The target is a histidine kinase.

Target sequence: MIKQAKILLLEDDEILAQTMLQILKDENYDVTLVNDGEEVLEYTYENKYDLYLFDINVPLLSGLDTLKLLRQADDLTPTFFITAKRDITTTLEGFDCGCDDYIKKPFDLDELLARVKAILKRKNPIIKYSDITFDLLENRVFKNNEEVALGLVEKEIFSLLIRNINMTVNKSTFFDYMNRPSDSALRVLISKLKKVLDINISNTKGIGYKLEEL

Starting binder sequence: PPDPDDDNEAGDRAFFRSLSAEERADAIRTMYGERLARRQERDEASGRYDADYLFDLFVLNGPDLR

Backbone model:
């Protein structure tokens, strides 16, 4: 079963908050809604989240001040600010506020979802595919919970495939990770990955390779 | 007869067999490093091991090698 990403949403506008909550839940995210910055500090003390979605203008402790306190406590959780157009654009764009990205109100909900997905993809160190687990932080691959001994180049190539399931990865992208690029060495390496991991990697002749979806 | 263009084990074996000894050594170098590649290049040049043996060893039995 795939683990839901946990999102802490700080928004005090009830209508916007419920709209965002619904859309994020529809994408199978585990969303906790809080209405002020002091609630953020309470929840983050007891829980760990994968993403903070913070409106700046909320009661009591602002979203910006809340993040400053979290960063001072070494909480490096990816953070996405939601800002009004009259906001301190220069402060957010011209200063290192500790956030990873921001979006201005009014915003397109599809744009919000795309940015949330992109941030979570970069910060999720564990990818699961069939009985395979790739720990991107430790650069370790497991099959049936047993570590598979793969070389560094093999892991880099597999990483490109598993991050782009069902999309052809161009040969040139793979070549960037090979000391002596060659089509034949790449194909032999792919043959090993297919056998060792018991997975289906298809060849798009002249273009590249694709890890087939389940 | 197996076609090197087939996207299955028989095709992959046929493809590996069709490579030159240098090309096979280059693949081994990419997967396992320079030491094993040079050893296997010398052993292949001596006629001691054929391409099918090398495919079994380095591609099929890959996780068992250090």
């Amino acid at each position: 079963m795939i683990k839901q990403a946990k999102i802490l949403l700080l928004e005090d506008d009830e209508i916007l908050a419920q709209t965002m909550l619904q859309i994020l839940k529809d994408e199978n995210y585990d969303v906790t809604l809080v209405n002020d910055g002091e609630e953020v500090l309470e929840y983050t003390y007891e829980n760990k989240y994968d993403l903070y979605l913070f409106d700046i203008n909320v009661p009591l402790l602002s979203g910006l001040d809340t993040l400053k306190l979290l960063r001072q406590a070494d909480d490096l959780t990816p953070t996405f600010f939601i800002t009004a157009k009259r906001d301190i654009t220069t402060t957010l764009e011209g200063f290192d506020c500790g956030c990873d990205d921001y979006i201005k109100k009014p915003f397109d909900l599809d744009e919000l979802l795309a940015r949330v997905k992109a941030i979570l993809k970069r910060k999720n160190p564990i990818i699961k595919y069939s009985d395979i687990t790739f720990d991107l932080l430790e650069n370790r691959v497991f099959k049936n919970n047993e570590e598979v001994a793969l070389g560094l180049v093999e892991k880099e190539i597999f990483s490109l495939l598993i991050r782009n399931i069902n999309m052809t990865v161009n040969k040139s992208t793979f070549f960037d990770y090979m000391n002596r690029p060659s089509d034949s060495a790449l194909r032999v390496l792919i043959s090993k990955l297919k056998k060792v991991l018991d997975i289906n990697i298809s060849n798009t002749k002249g273009i590249g390779y694709k890890l087939e979806e389940l | 007869p197996p076609d090197p263009d087939d996207d299955n084990e028989a095709g992959d074996r046929a493809f590996f067999r069709s490579l030159s000894a240098e090309e096979r050594a280059d693949a081994i170098r990419t997967m396992y490093g320079e030491r094993l590649a040079r050893r296997q290049e010398r052993d292949e040049a001596s006629g001691r091991y054929d391409a099918d043996y090398l495919f079994d060893l380095f591609v099929l039995n890959g996780p068992d090698l250090r």

Every structure and outcome here is a computed prediction, and none comes from a laboratory measurement.

Would you expect P63V in the binder to destabilise its complex with the target?

Prediction: Yes, the complex is likely much less stable. P63, in helix 4, only grazes target A149, K192 and V196, yet the valine variant cannot be placed reliably. Such light contacts do not explain the loss. The starting binder remains the parent sequence, on which the next step builds.

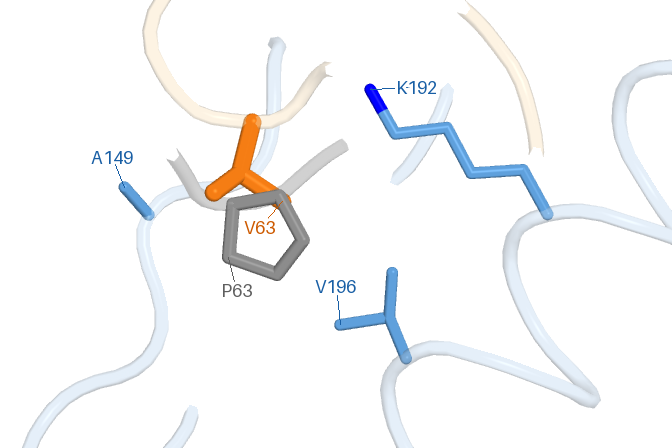
P63V beside target A149, K192 and V196, with the old side chain gray, the new one orange and target residues blue. The close-ups each come from a single predicted structure, whose polar contacts are dashed; the description keeps to bonds found in a majority of the models.

Does M31N hurt binding?

Prediction: Yes, modelled binding suffers badly. M31, in helix 2, rests against target E154, V188, L189 and K192. With asparagine, no convincing complex emerges, probably because a short polar amide cannot cover this partly hydrophobic patch.

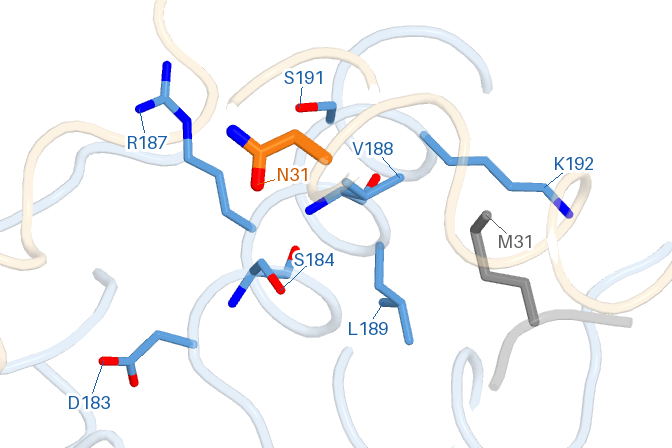
M31N overlaid on the parent's pose, near target V188, L189 and K192.

Does D7L push the binder's affinity up or down?

Prediction: Expected affinity goes down. The binder's loop residue D7 forms a salt bridge with target K194. Leucine has no charge to sustain that pairing, which may be why the variant's position becomes uncertain.

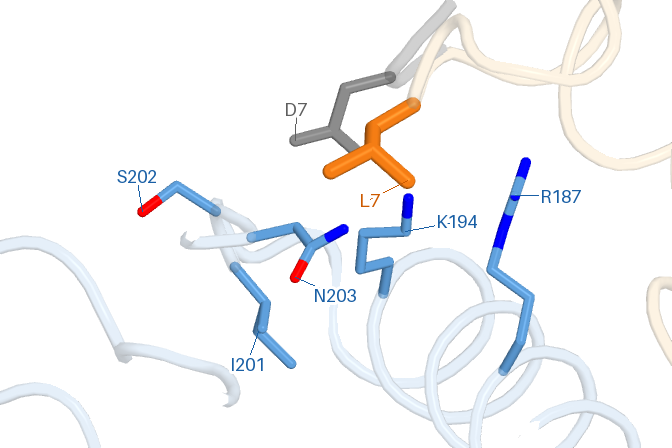
D7L with target R187, K194 and N203.

Does L36I weaken or strengthen association with the target?

Prediction: It strengthens the computed association. Neither leucine nor isoleucine at this helix 3 position keeps in touch with the target, so contacts offer no explanation. L36I joins the parent sequence.

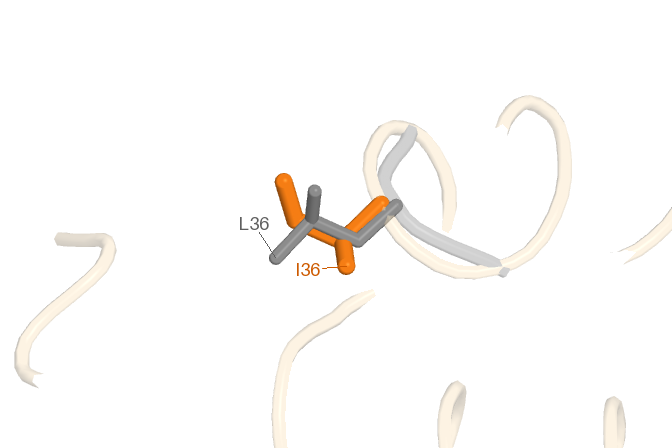
L36I, with no target residue close enough to draw.

What is your verdict on D6M, D26K and M31Y together: tighter, looser or the same binding?

Prediction: Much looser in the model, with no dependable bound arrangement. In the parent, D6 brushes target R187, D26 pairs with target R180, and M31 covers the patch around target V188. Lysine could repel the arginine and tyrosine could crowd the patch, but their effects cannot be separated.

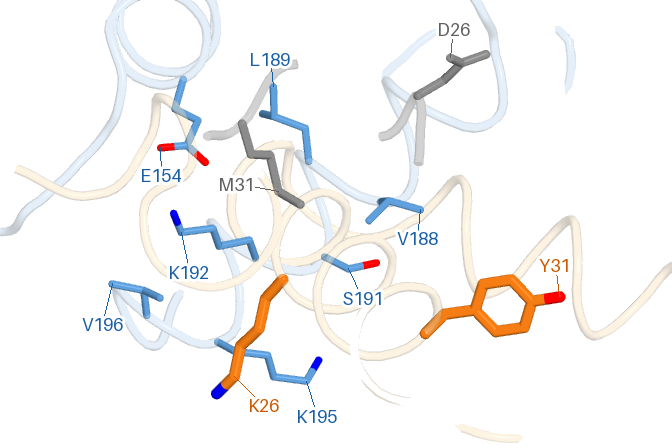
M31Y and D26K overlaid on the parent's pose, with target E154, V188, L189 and K192.

Does F15D damage binding to the target?

Prediction: It does; computed binding suffers severely. The F15 ring in helix 1 lies against target S184, R187 and V188, whereas the aspartate variant has no clear placement. A broad nonpolar surface seems to matter more here than a charge complementing the arginine.

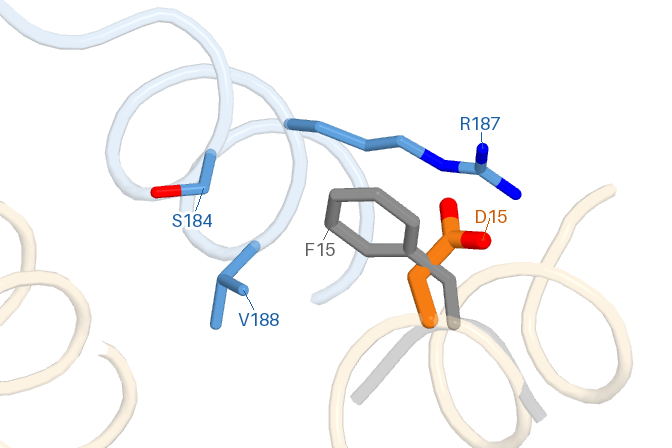
F15D overlaid on the parent's pose, beside target S184, R187 and V188.

Would you expect A45R to destabilise the complex?

Prediction: No, the complex is likely stabilised. This helix 3 position makes no lasting target contact before or after replacement, leaving the cause open. A45R is carried forward alongside L36I.

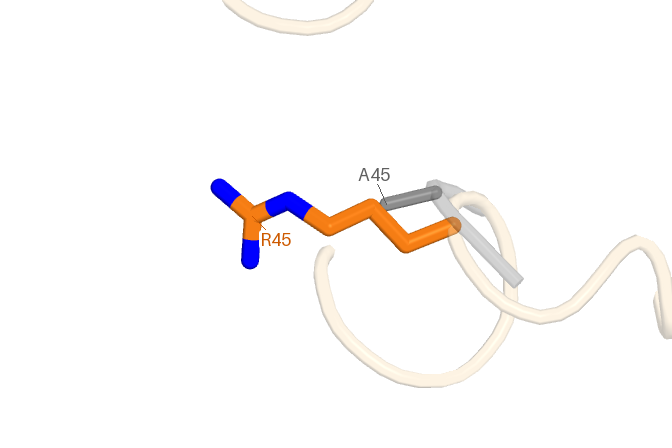
A45R, with no target residue within drawing range.

Does P63D hurt binding?

Prediction: Yes, it hurts modelled binding. P63 has no persistent target contact in this parent, and aspartate only skims target A149. Binder R66 takes over from D64 in resting against that alanine, a shift that does not clearly explain the decline.

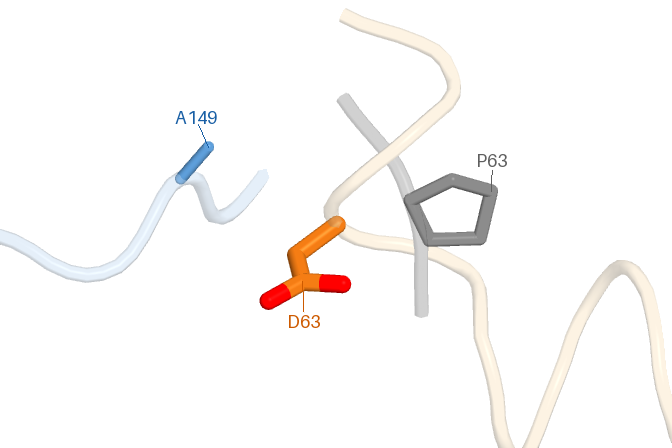
P63D beside target A149.

In your opinion, does A51L move affinity up or down?

Prediction: Expected affinity drops sharply, although neither side chain at this helix 4 position engages the target steadily. Binder D12 loses its hydrogen bond to target S191, and binder T30 and M31 leave target V153 and E154, respectively. Binder R29 and T30 gain contacts around target M178 and R180. The larger leucine may therefore disturb the interface indirectly.

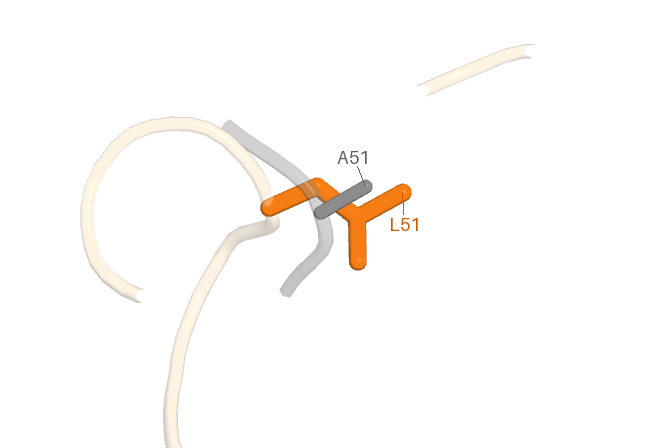
A51L, with no target residue near enough to show.

Does D7Y weaken or strengthen the association?

Prediction: It greatly weakens the computed association. Tyrosine lies against target R187, N203 and Y209 and makes a backbone hydrogen bond with K194, but the salt bridge to that lysine is gone. Together with D7L, this suggests that negative charge is worth more here than added packing.

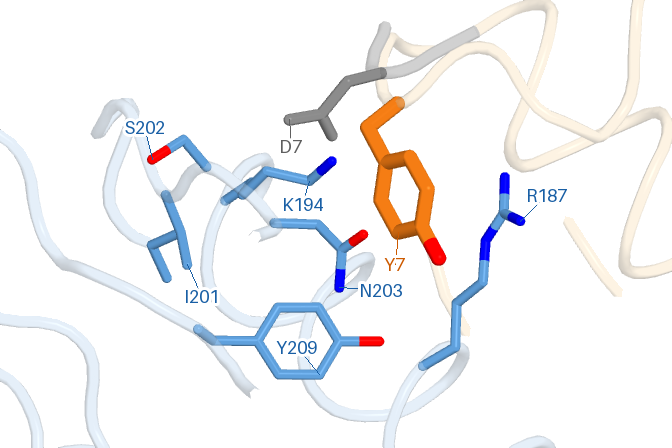
D7Y among target R187, K194, N203 and Y209.

Is binding tighter, looser or the same with E9K, D26M and L60K?

Prediction: Far looser in the model, and the binder finds no reliable position. In the parent, E9 forms a salt bridge with target K195, L60 leans on the same lysine, and D26 lightly touches target R180 and A185. The new lysines could both repel target K195, though no replacement is tested alone.

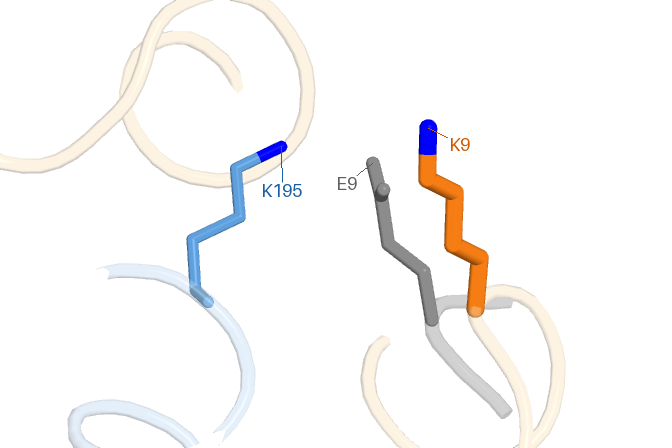
E9K beside target K195.

Do E9D, Q40F and P63D together damage binding?

Prediction: They don't; modelled binding improves. Binder D9 keeps the salt bridge to target K195 and also packs against it, while F40, like Q40, has no regular target partner. Binder D63 now meets target A149 and pairs with K192, despite the nearby negative charge of target E154. Elsewhere, binder V59 shifts from target S191 to V188, binder L60 gains target K192, and helix 2 gives up packing against target V153 and E154.

P63D alone is unfavourable, so its effect may depend on context, and no single replacement earns the credit. All three enter the parent sequence.

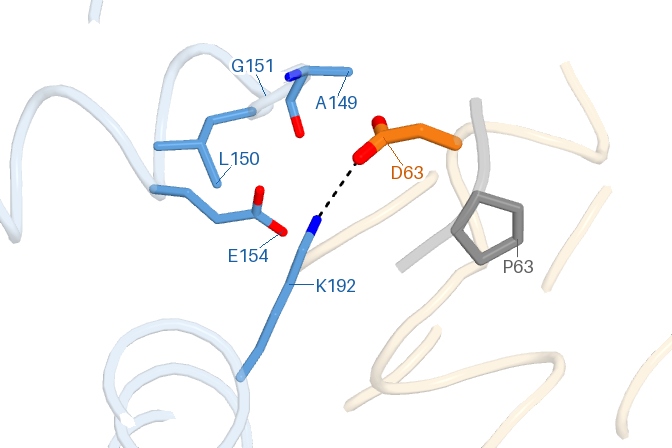
P63D with the old binder overlaid on the new pose, near target A149, E154 and K192.

Would you expect F15I, L19F and E23D to destabilise the complex?

Prediction: Yes, it is likely destabilised to a large degree. Binder F15 covers target S184 and R187, while binder L19 and, more faintly, E23 also meet that serine. The variant yields no trustworthy arrangement. Reshaping these neighbouring side chains may spoil their joint fit.

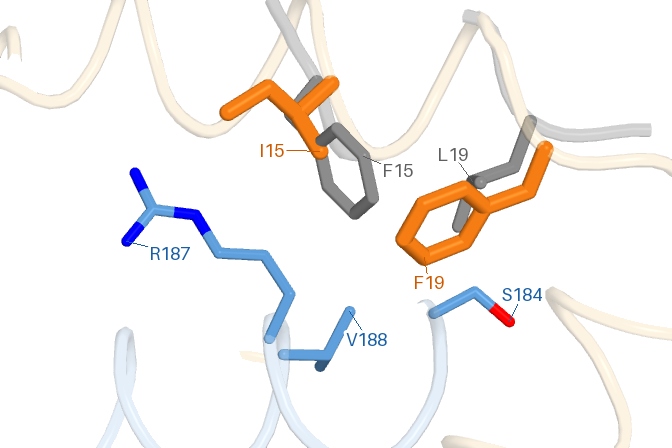
F15I and L19F with target S184, R187 and V188.

Do D26M, T30Q and R66Q hurt binding?

Prediction: No, computed binding is essentially unchanged. Binder M26 trades a salt bridge with target R180 for packing. Where binder T30 makes only glancing contacts, Q30 rests on target M178 and hydrogen bonds to the backbone of N179 and R180. Binder residue 66 loses a faint contact with target G151, and binder M31 leaves target V188. Gains and losses may cancel, and the parent sequence is retained.

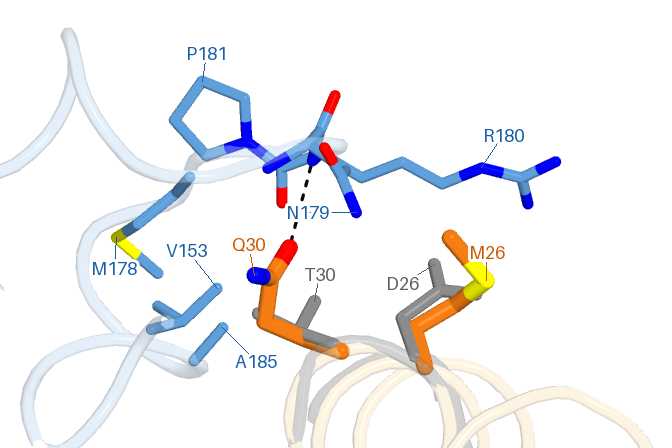
T30Q and D26M near target M178, N179 and R180.

Does R29D push affinity up or down?

Prediction: Expected affinity falls. Binder R29 sits near the like-charged target R180, but aspartate scarcely reaches that arginine and forms no salt bridge. Packing also rearranges, with binder M31 and V59 leaving target V188 for other contacts, which may outweigh any relief from repulsion.

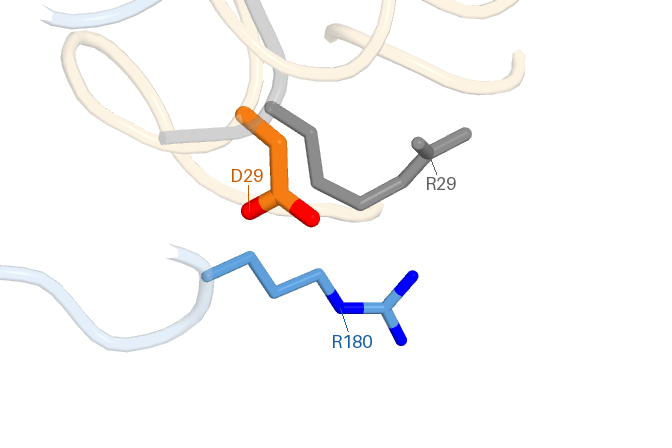
R29D beside target R180.

Do P4W, F16L and L19S weaken or strengthen the association?

Prediction: They weaken the modelled association greatly, leaving no well-defined complex. In the parent, P4 makes a backbone hydrogen bond to target R187, F16 covers target V188, and L19 meets target S184. Reduced hydrophobic coverage or an altered loop could each contribute.

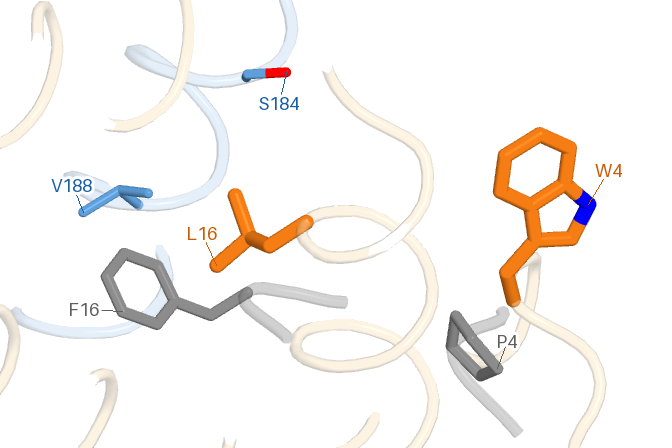
P4W and F16L with target S184 and V188.

What is your verdict on F16I: tighter, looser or the same?

Prediction: Binding is expected to be much looser. Phenylalanine in helix 1 sits against target V188, whereas isoleucine only grazes V188 and S191. Binder M31 also loses that valine. The shorter, branched side chain apparently lacks the ring's reach.

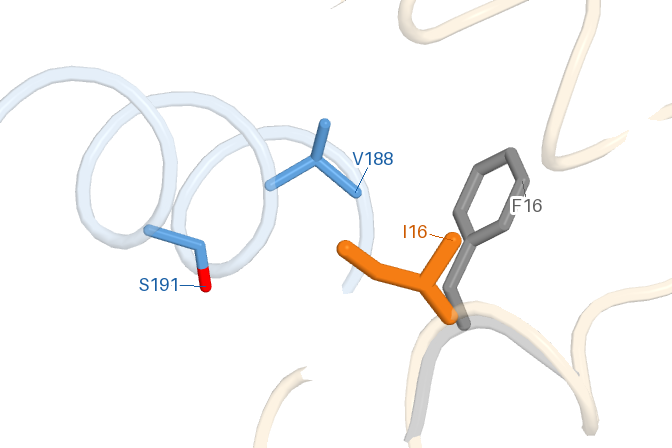
F16I beside target V188 and S191.

Does D12Q damage binding?

Prediction: It does; computed binding suffers heavily. Glutamine in helix 1 keeps the contact with target S191 but loses aspartate's salt bridges to target R187 and K194. Hydrogen bonds from binder D6 and D7 to target R187 and N203 also disappear, suggesting that this charge helps hold the neighbouring loop in place.

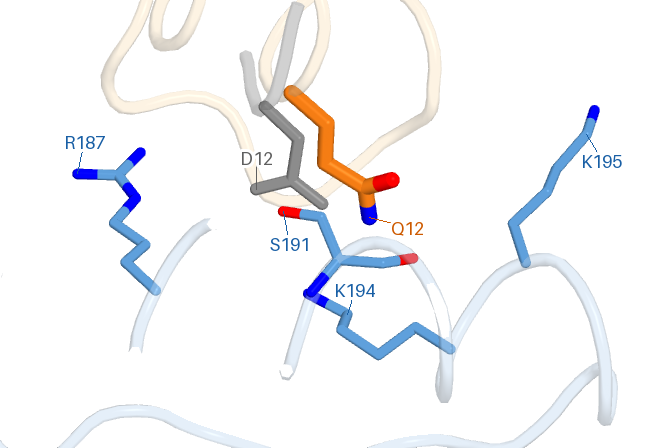
D12Q among target R187, S191, K194 and K195.

The best design carries E9D, L36I, Q40F, A45R and P63D. It is predicted to bind far better than the starting binder, with a confidently modelled interface.

Final binder sequence: PPDPDDDNDAGDRAFFRSLSAEERADAIRTMYGERIARRFERDERSGRYDADYLFDLFVLNGDDLR

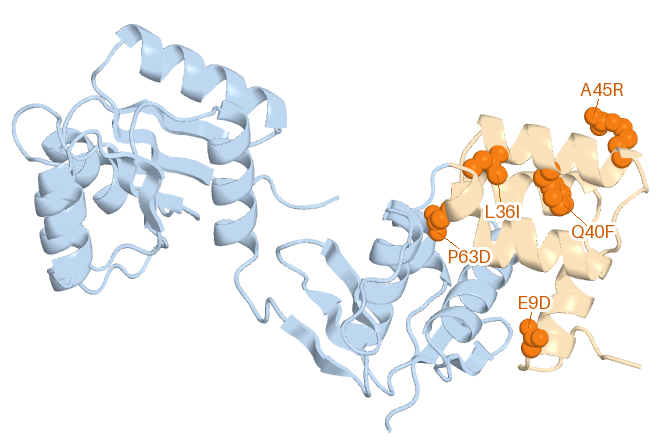
The whole final complex, with the target pale blue, the binder pale orange and side chains that differ from the start as orange spheres.

For this target, the predictions favour acidic residues around a hydrophobic centre. Binder D7 and D12 pair with target K194, and D12 also with target R187, while an acid at binder position 9 suits target K195. The centre favours aromatic rings at binder F15 and F16 and a flexible nonpolar side chain at M31, together covering the target helix from S184 to K192, with support from binder L19, V59 and L60.

Binder I36 and R45 are favoured without steady target contact, whereas D63 appears in an improved design only alongside D9 and F40. The predictions argue against neutralising binder D7 or D12, removing either central ring, placing a short polar residue at 31, or introducing leucine at 51 or valine at 63. Adding acid near a target arginine is not enough by itself, as F15D and R29D both lower predicted affinity.